Scientist: The target is prophage pi2 protein 38, from Eubacteriales: MTQIELCNQLKTIGYPVAYHHFTTSPDPPYIVYIRTTDDNISSDYKVHGKFKNYQVELYTVKKDLEAERKIEEILNTIDPEYKTFEEYIQSEQMYQVVYQIKVIERR

The starting minibinder is: MKKRFEKGDRYLQVTYDPEKDIGRILYRPAGGAISSLIANSLEELERDFEEYKPYIKEEELKEVEIN

The predicted pose of the binder on its target:
Amino acid sequence: MTQIELCNQLKTIGYPVAYHHFTTSPDPPYIVYIRTTDDNISSDYKVHGKFKNYQVELYTVKKDLEAERKIEEILNTIDPEYKTFEEYIQSEQMYQVVYQIKVIERR
Amino acid sequence: MKKRFEKGDRYLQVTYDPEKDIGRILYRPAGGAISSLIANSLEELERDFEEYKPYIKEEELKEVEIN
Repeated sequence: MTQIELCNQLKTIGYPVAYHHFTTSPDPPYIVYIRTTDDNISSDYKVHGKFKNYQVELYTVKKDLEAERKIEEILNTIDPEYKTFEEYIQSEQMYQVVYQIKVIERR
Repeated sequence: MKKRFEKGDRYLQVTYDPEKDIGRILYRPAGGAISSLIANSLEELERDFEEYKPYIKEEELKEVEIN
């Protein structure tokens, strides 16, 4: 799965999506995703690609289980072992749910 | 550990919780919305911060004391 394919799948949810950050201020819910440091696979293994690591963030004003479900349905098809972090950001008055995924990208 | 850089409503904040081994960068550019990056080690956080340093310069952020 490519970065463009990930972006397109996230956009199907219907919320604003940006890579890395927004330069405008969309109304929540909104989604931000970013490619993080790659994991290199050992050269001693016959592996058909390398991992691309992404972080997907959901911002909502109130805890929004339906928004989370929509994202998680997509992520379950990509990396069902994704890690989740959640925080309420007081200064922004928003919930942030962060998903960390590992994606195998074939050559 | 906590570092904060700001100018008006723009900011970049770096935190690390050694008990959980979790780092976090929060970033709000001029006119934009908050985003973040979570690191799962201090080493990863340091690498992530190096990639954010250009935004500190571009947004003209200045480090502030955290009380």

Colleague: All structures and binding changes here are computed predictions, not measurements.

Scientist: Do R28S, I34V and Y55W in the binder strengthen or weaken the complex?

Colleague: They are predicted to weaken it. S28 loses arginine's salt bridge to target E92, the shorter V34 no longer reaches target I89, and W55 gives up the packing against target H20 and H21. Any of these losses could matter. The start remains the working design.

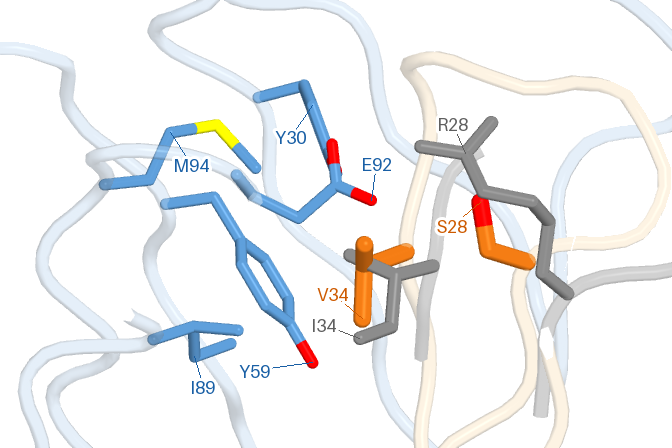
Binder I34V and R28S near target Y30, Y59, I89 and E92, with old side chains gray, new ones orange and target residues blue. The close-ups each come from a single predicted structure, whose polar contacts are dashed; the text counts only contacts that most of the models share.

Scientist: What consequence do R28A, G32S and L37A have for binding?

Colleague: Predicted binding becomes far weaker, so they are dropped. No reliable pose emerges, leaving only the old contacts as clues. The alanines remove the side chains that paired with target E92 and rested against target I34, while serine may restrict the loop beside target F22 to S25.

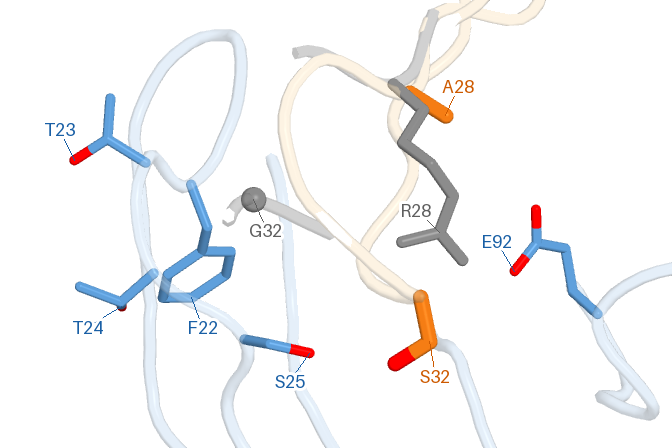
Binder G32S and R28A, overlaid on the earlier pose, with target F22 to S25 and E92.

Scientist: Would I34L with S35I count as affinity-maturing?

Colleague: No, modelled affinity erodes, and neither is kept. In the binder's loop, L34 still meets target Y59 but loses I89, E92 and the backbone hydrogen bond to Y30. On strand 4, I35 lacks the hydroxyl that bonded to the backbone of target H20.

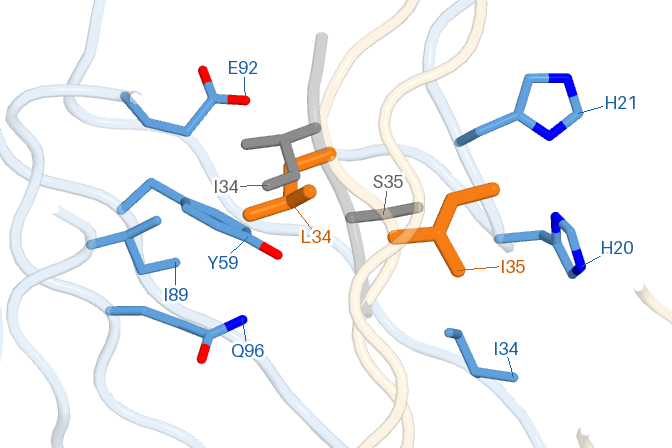
Binder I34L and S35I with target H20, H21, Y59, I89 and E92.

Scientist: Is R24E with Y55H a gain, a loss or neutral?

Colleague: A large predicted loss, with no dependable pose, so the start stays. Binder R24 made a salt bridge to target E87 and a hydrogen bond to Q96, and glutamate would plausibly repel E87. Replacing the tyrosine that lay against target H20 and H21 may also contribute.

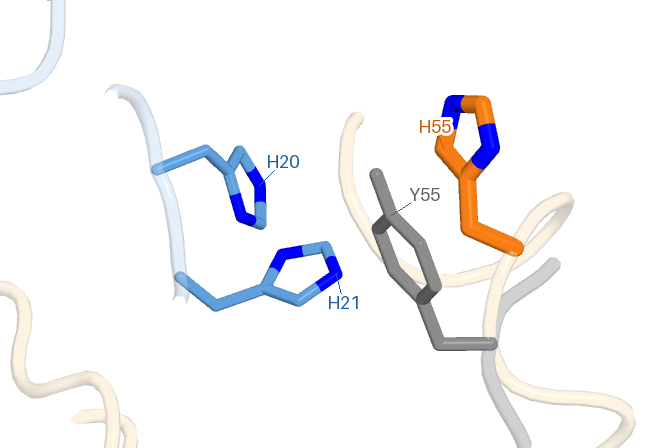
Binder Y55H, overlaid on the earlier pose, with target H20 and H21.

Scientist: Do Y27R and I38V strengthen or weaken the complex?

Colleague: Neither, by prediction, and they are set aside. R27 only grazes target H21, where tyrosine packed. V38 keeps the backbone hydrogen bond to target Q55 and the contact with V98, trading packing on F85 for Q55. The preserved backbone bond may help explain the tolerance.

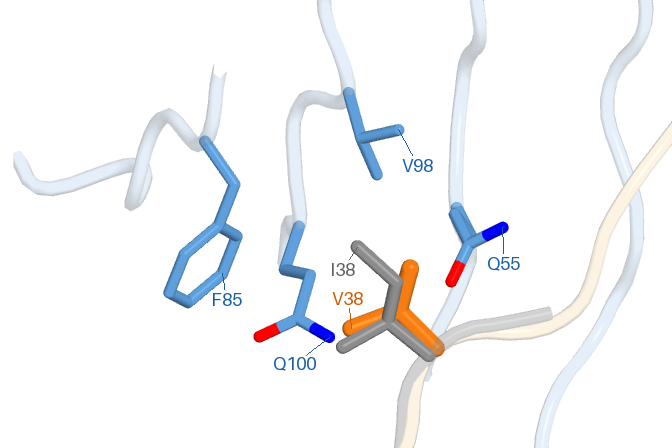
Binder I38V with target Q55, F85, V98 and Q100.

Scientist: What does R24K do to binding?

Colleague: Predicted binding becomes stronger, and K24 enters the working design. From strand 3, lysine keeps both the salt bridge to target E87 and the hydrogen bond to Q96, while binder I34 shifts from target I89 to M94. The slimmer cation may fit better, though such similar contacts don't really explain the gain.

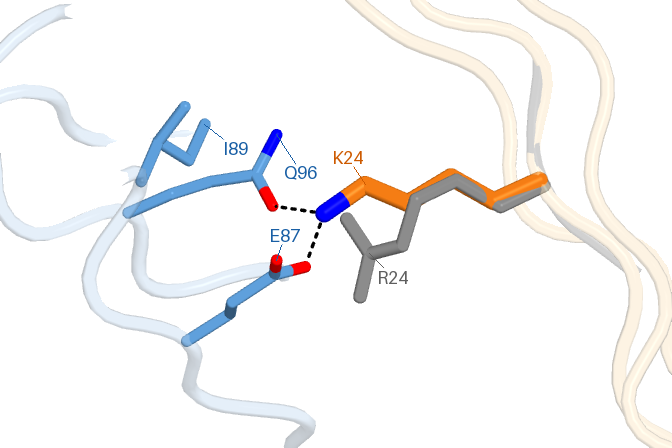
Binder R24K with target E87, I89 and Q96.

Scientist: Would A30K mature affinity?

Colleague: No, computed affinity stays flat, so alanine remains. Either residue at this loop position only brushes target T23, and the added charge apparently finds no partner.

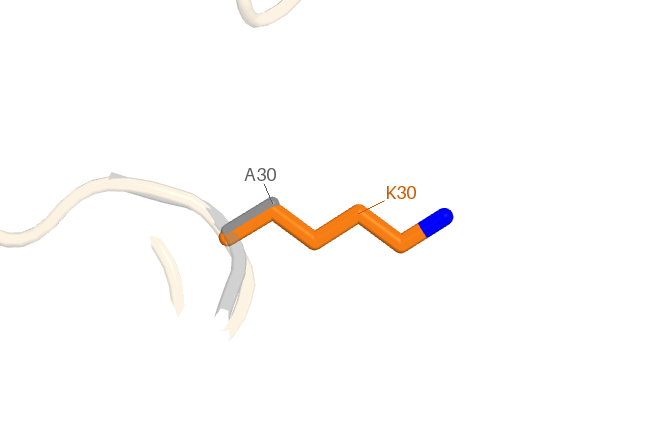
Binder A30K, with no target residue near enough to draw.

Scientist: How would you label Y11N, S35V and Y55R: gain, loss or neutral?

Colleague: A large loss in the model, and all are discarded. The binder cannot be placed with confidence. Previously Y11 hydrogen-bonded to target E92, S35 bonded to the backbone of target H20, and Y55 lay against target H20 and H21. Losing two rings and the serine hydroxyl probably undermines several anchors together.

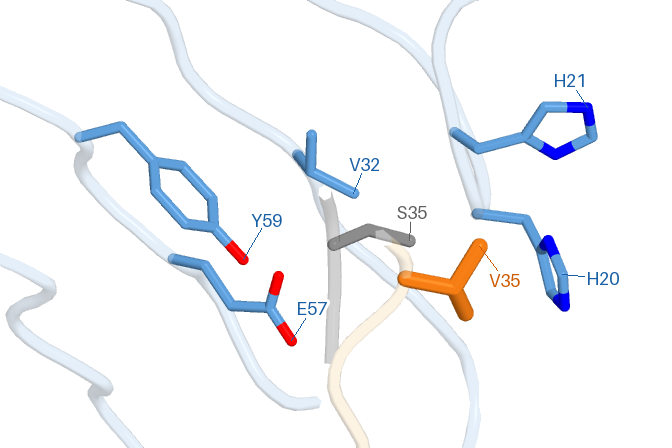
Binder S35V with target H20, H21, V32, E57 and Y59.

Scientist: Does I34L alone strengthen or weaken the complex?

Colleague: It is predicted to do neither, so isoleucine stays. Leucine retains the backbone bond to target Y30 and the packing against Y59, E92 and M94. It picks up target I89 as binder L26 lets go of it. This suggests S35I was the trouble in the earlier pair, although that design also lacked K24.

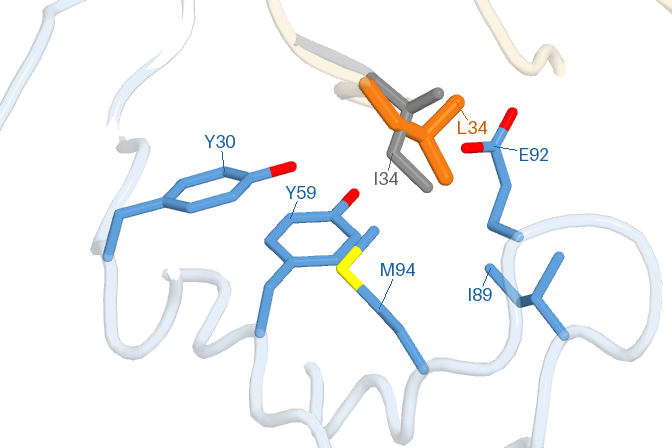
Binder I34L with target Y30, Y59, I89, E92 and M94.

Scientist: What follows for binding from Y27H, R28K and G32H?

Colleague: Modelled binding becomes weaker, and none carries forward. K28 preserves the salt bridge to target E92, but H27 loses the packing against target H21. H32 gains a backbone bond to target S25, while binder A33 loses its bond to target T24. The lost ring contact or the rearranged loop could be responsible.

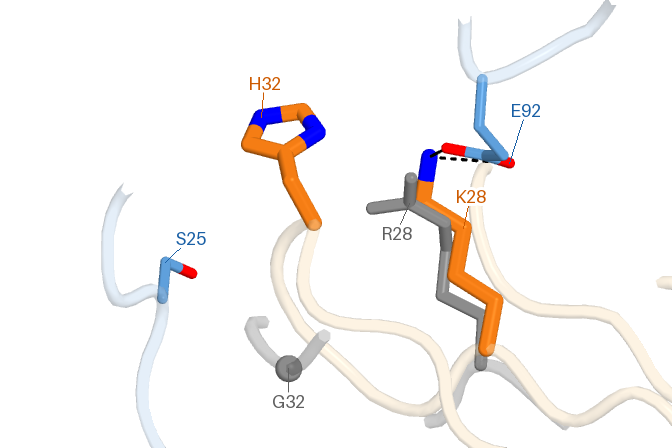
Binder G32H and R28K with target S25 and E92, the old binder overlaid on the new pose.

Scientist: Is K24Y an affinity-maturing change?

Colleague: No, it erodes predicted affinity, so lysine stays. Tyrosine still hydrogen-bonds to target Q96 and also packs against it, but cannot form the salt bridge to E87. Binder I22 loses target F85 as well. Taken with the arginine, lysine and glutamate designs, this suggests position 24 needs a positive charge.

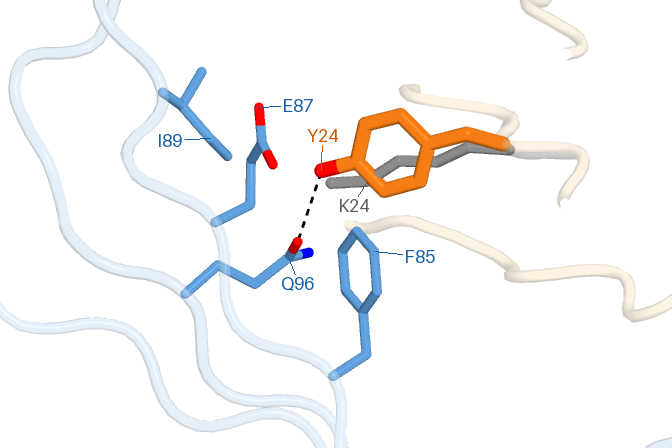
Binder K24Y with target F85, E87, I89 and Q96.

Scientist: Gain, loss or neutral for L26P?

Colleague: A large computed loss, and leucine is retained. Its contact with target I89 disappears, as does the bond from binder K24 to target Q96. Proline has no amide hydrogen and constrains the backbone, so it probably distorts strand 3 besides removing a hydrophobic contact.

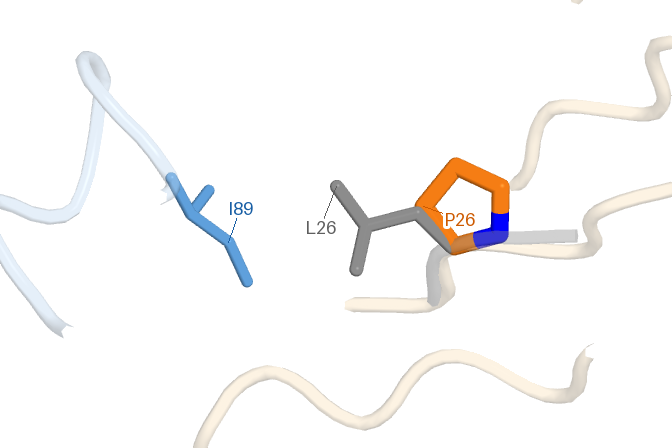
Binder L26P with target I89.

Scientist: Do Y11L and S36N make the complex stronger or weaker?

Colleague: Weaker, according to the prediction, so both are dropped. L11 loses tyrosine's hydrogen bond and packing with target E92. N36 finds a bond to target E87 but gives up serine's bonds to Q55 and E57. Its extra bulk may push strand 4 out of position.

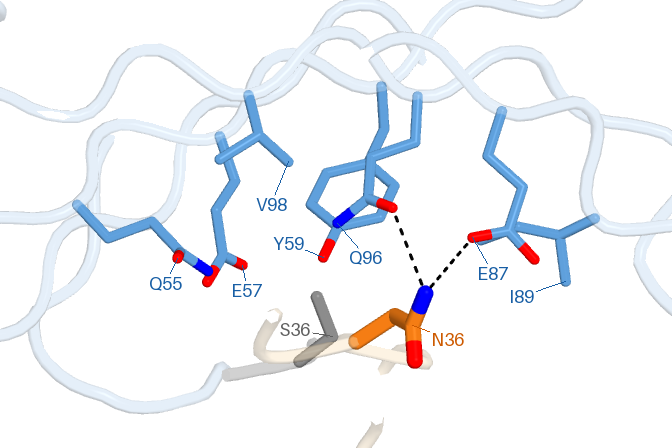
Binder S36N with target Q55, E57, Y59, E87 and Q96.

Scientist: What consequence do L26I, G31N and S36D have?

Colleague: Binding is expected to be far weaker, with no trustworthy pose, and the working design stands. Aspartate would put a negative charge where serine bonded to target E57, suggesting repulsion. But I26 also reshapes the side chain that met target I89, and N31 may strain the loop beside target T23 to S25.

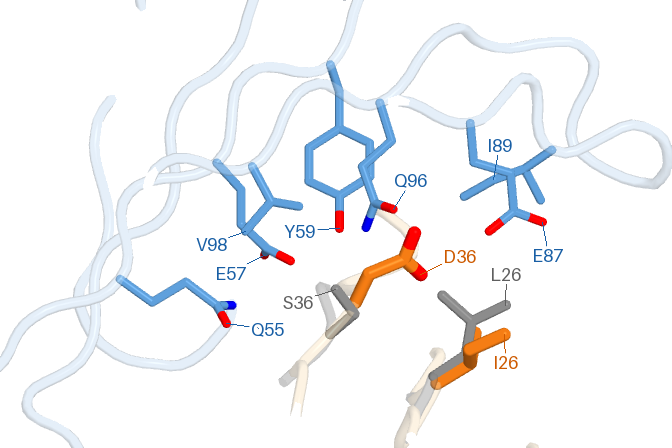
Binder S36D and L26I, overlaid on the earlier pose, with target E57, E87, I89 and Q96.

Scientist: Would Y27F, I34L and S36G together mature affinity?

Colleague: Yes, predicted affinity improves, and all three join the working design. F27 still rests against target H21, so that contact needs no hydroxyl, and L34 keeps isoleucine's partners. G36 retains backbone bonds to target E57 and Y59, while losing the one to Q55 and serine's side-chain bonds. Glycine may let the strand settle more comfortably, but the contacts don't explain the gain, and no single change can be credited.

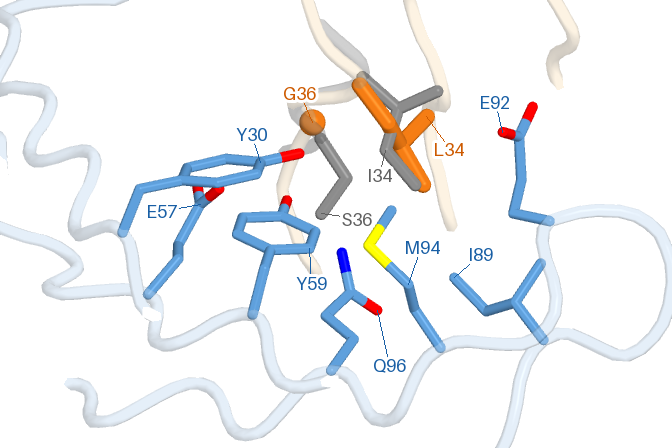
Binder I34L and S36G with target Y30, E57, Y59, E92 and M94.

Scientist: Which label fits I38V with Y55F: gain, loss or neutral?

Colleague: Neutral in the model, so the pair is not adopted. V38 keeps the backbone bonds to target Q55 and Q100 and the packing against F85 and V98. F55 meets target H20 and H21 as tyrosine did, suggesting that the ring matters more than its hydroxyl.

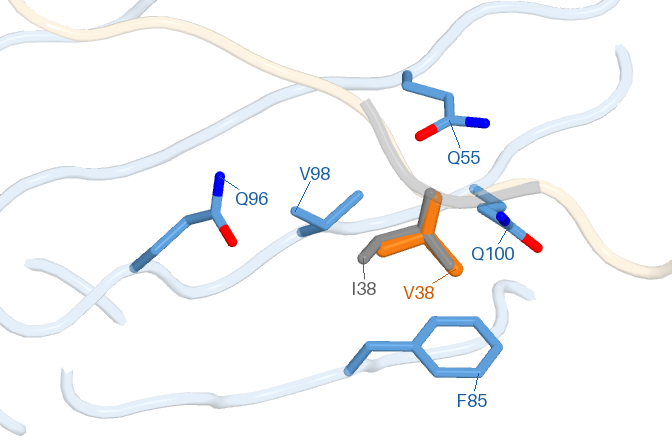
Binder I38V with target Q55, F85, V98 and Q100.

Scientist: Does I38V with E51D strengthen or weaken the complex?

Colleague: It strengthens the predicted complex, and both changes are kept. V38 again preserves isoleucine's contacts. On the binder's helix, E51 only skimmed target T37, whereas the shorter D51 hydrogen-bonds to target H20. Binder L34 also gains target I89. Since I38V appeared in two neutral designs, E51D is the likelier cause, though it is never tested alone.

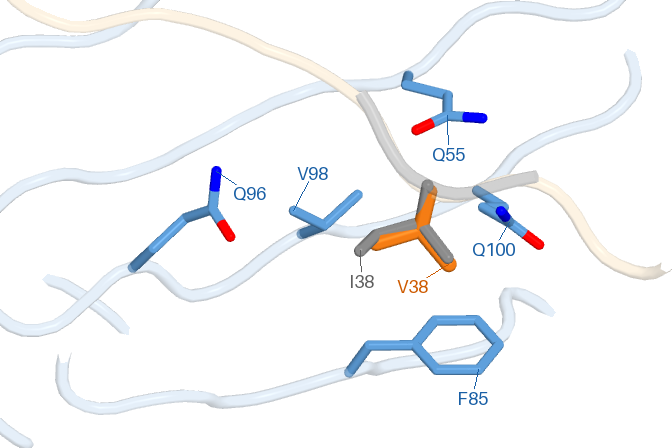
Binder I38V among target Q55, F85, Q96, V98 and Q100.

Scientist: Which design comes out best overall?

Colleague: The one carrying R24K, Y27F, I34L, S36G, I38V and E51D, which is predicted to bind far better than the start and has a confidently modelled interface: MKKRFEKGDRYLQVTYDPEKDIGKILFRPAGGALSGLVANSLEELERDFEDYKPYIKEEELKEVEIN

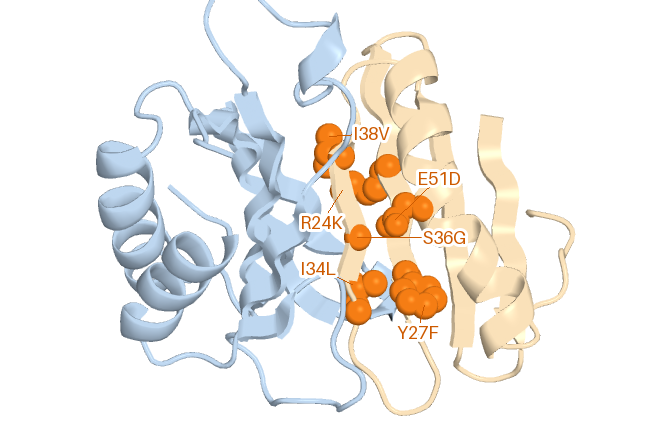
The whole final complex, with the target pale blue, the binder pale orange and side chains that differ from the start as orange spheres.

Scientist: So what does this target want from a binder?

Colleague: The predictions favor a loop and strand that bond through their backbone: binder G31, A33 and L34 to target S25, T24 and Y30, then binder G36 to target E57 and Y59, and binder V38 to target Q55 and Q100. Small residues suit the middle of that stretch, with serine at 35 and glycine or serine at 36.

Around it, they favor positive side chains at binder 24 and 28 facing target E87 and E92, with lysine preferred at 24, and a tyrosine at 11 bonding to target E92. Aliphatic side chains at binder 22, 26, 34 and 38 cover target F85, I89, M94 and V98. Target H20 and H21 are best met by tyrosine or phenylalanine at binder 27 and 55, probably helped by aspartate at 51.

The clearest things to avoid in the binder are proline at 26 and tyrosine in place of the charge at 24. Designs with branched hydrophobic residues at 35, asparagine or aspartate at 36, or replacements for the loop glycines at 31 and 32 also fare worse in the predictions, though always alongside other changes.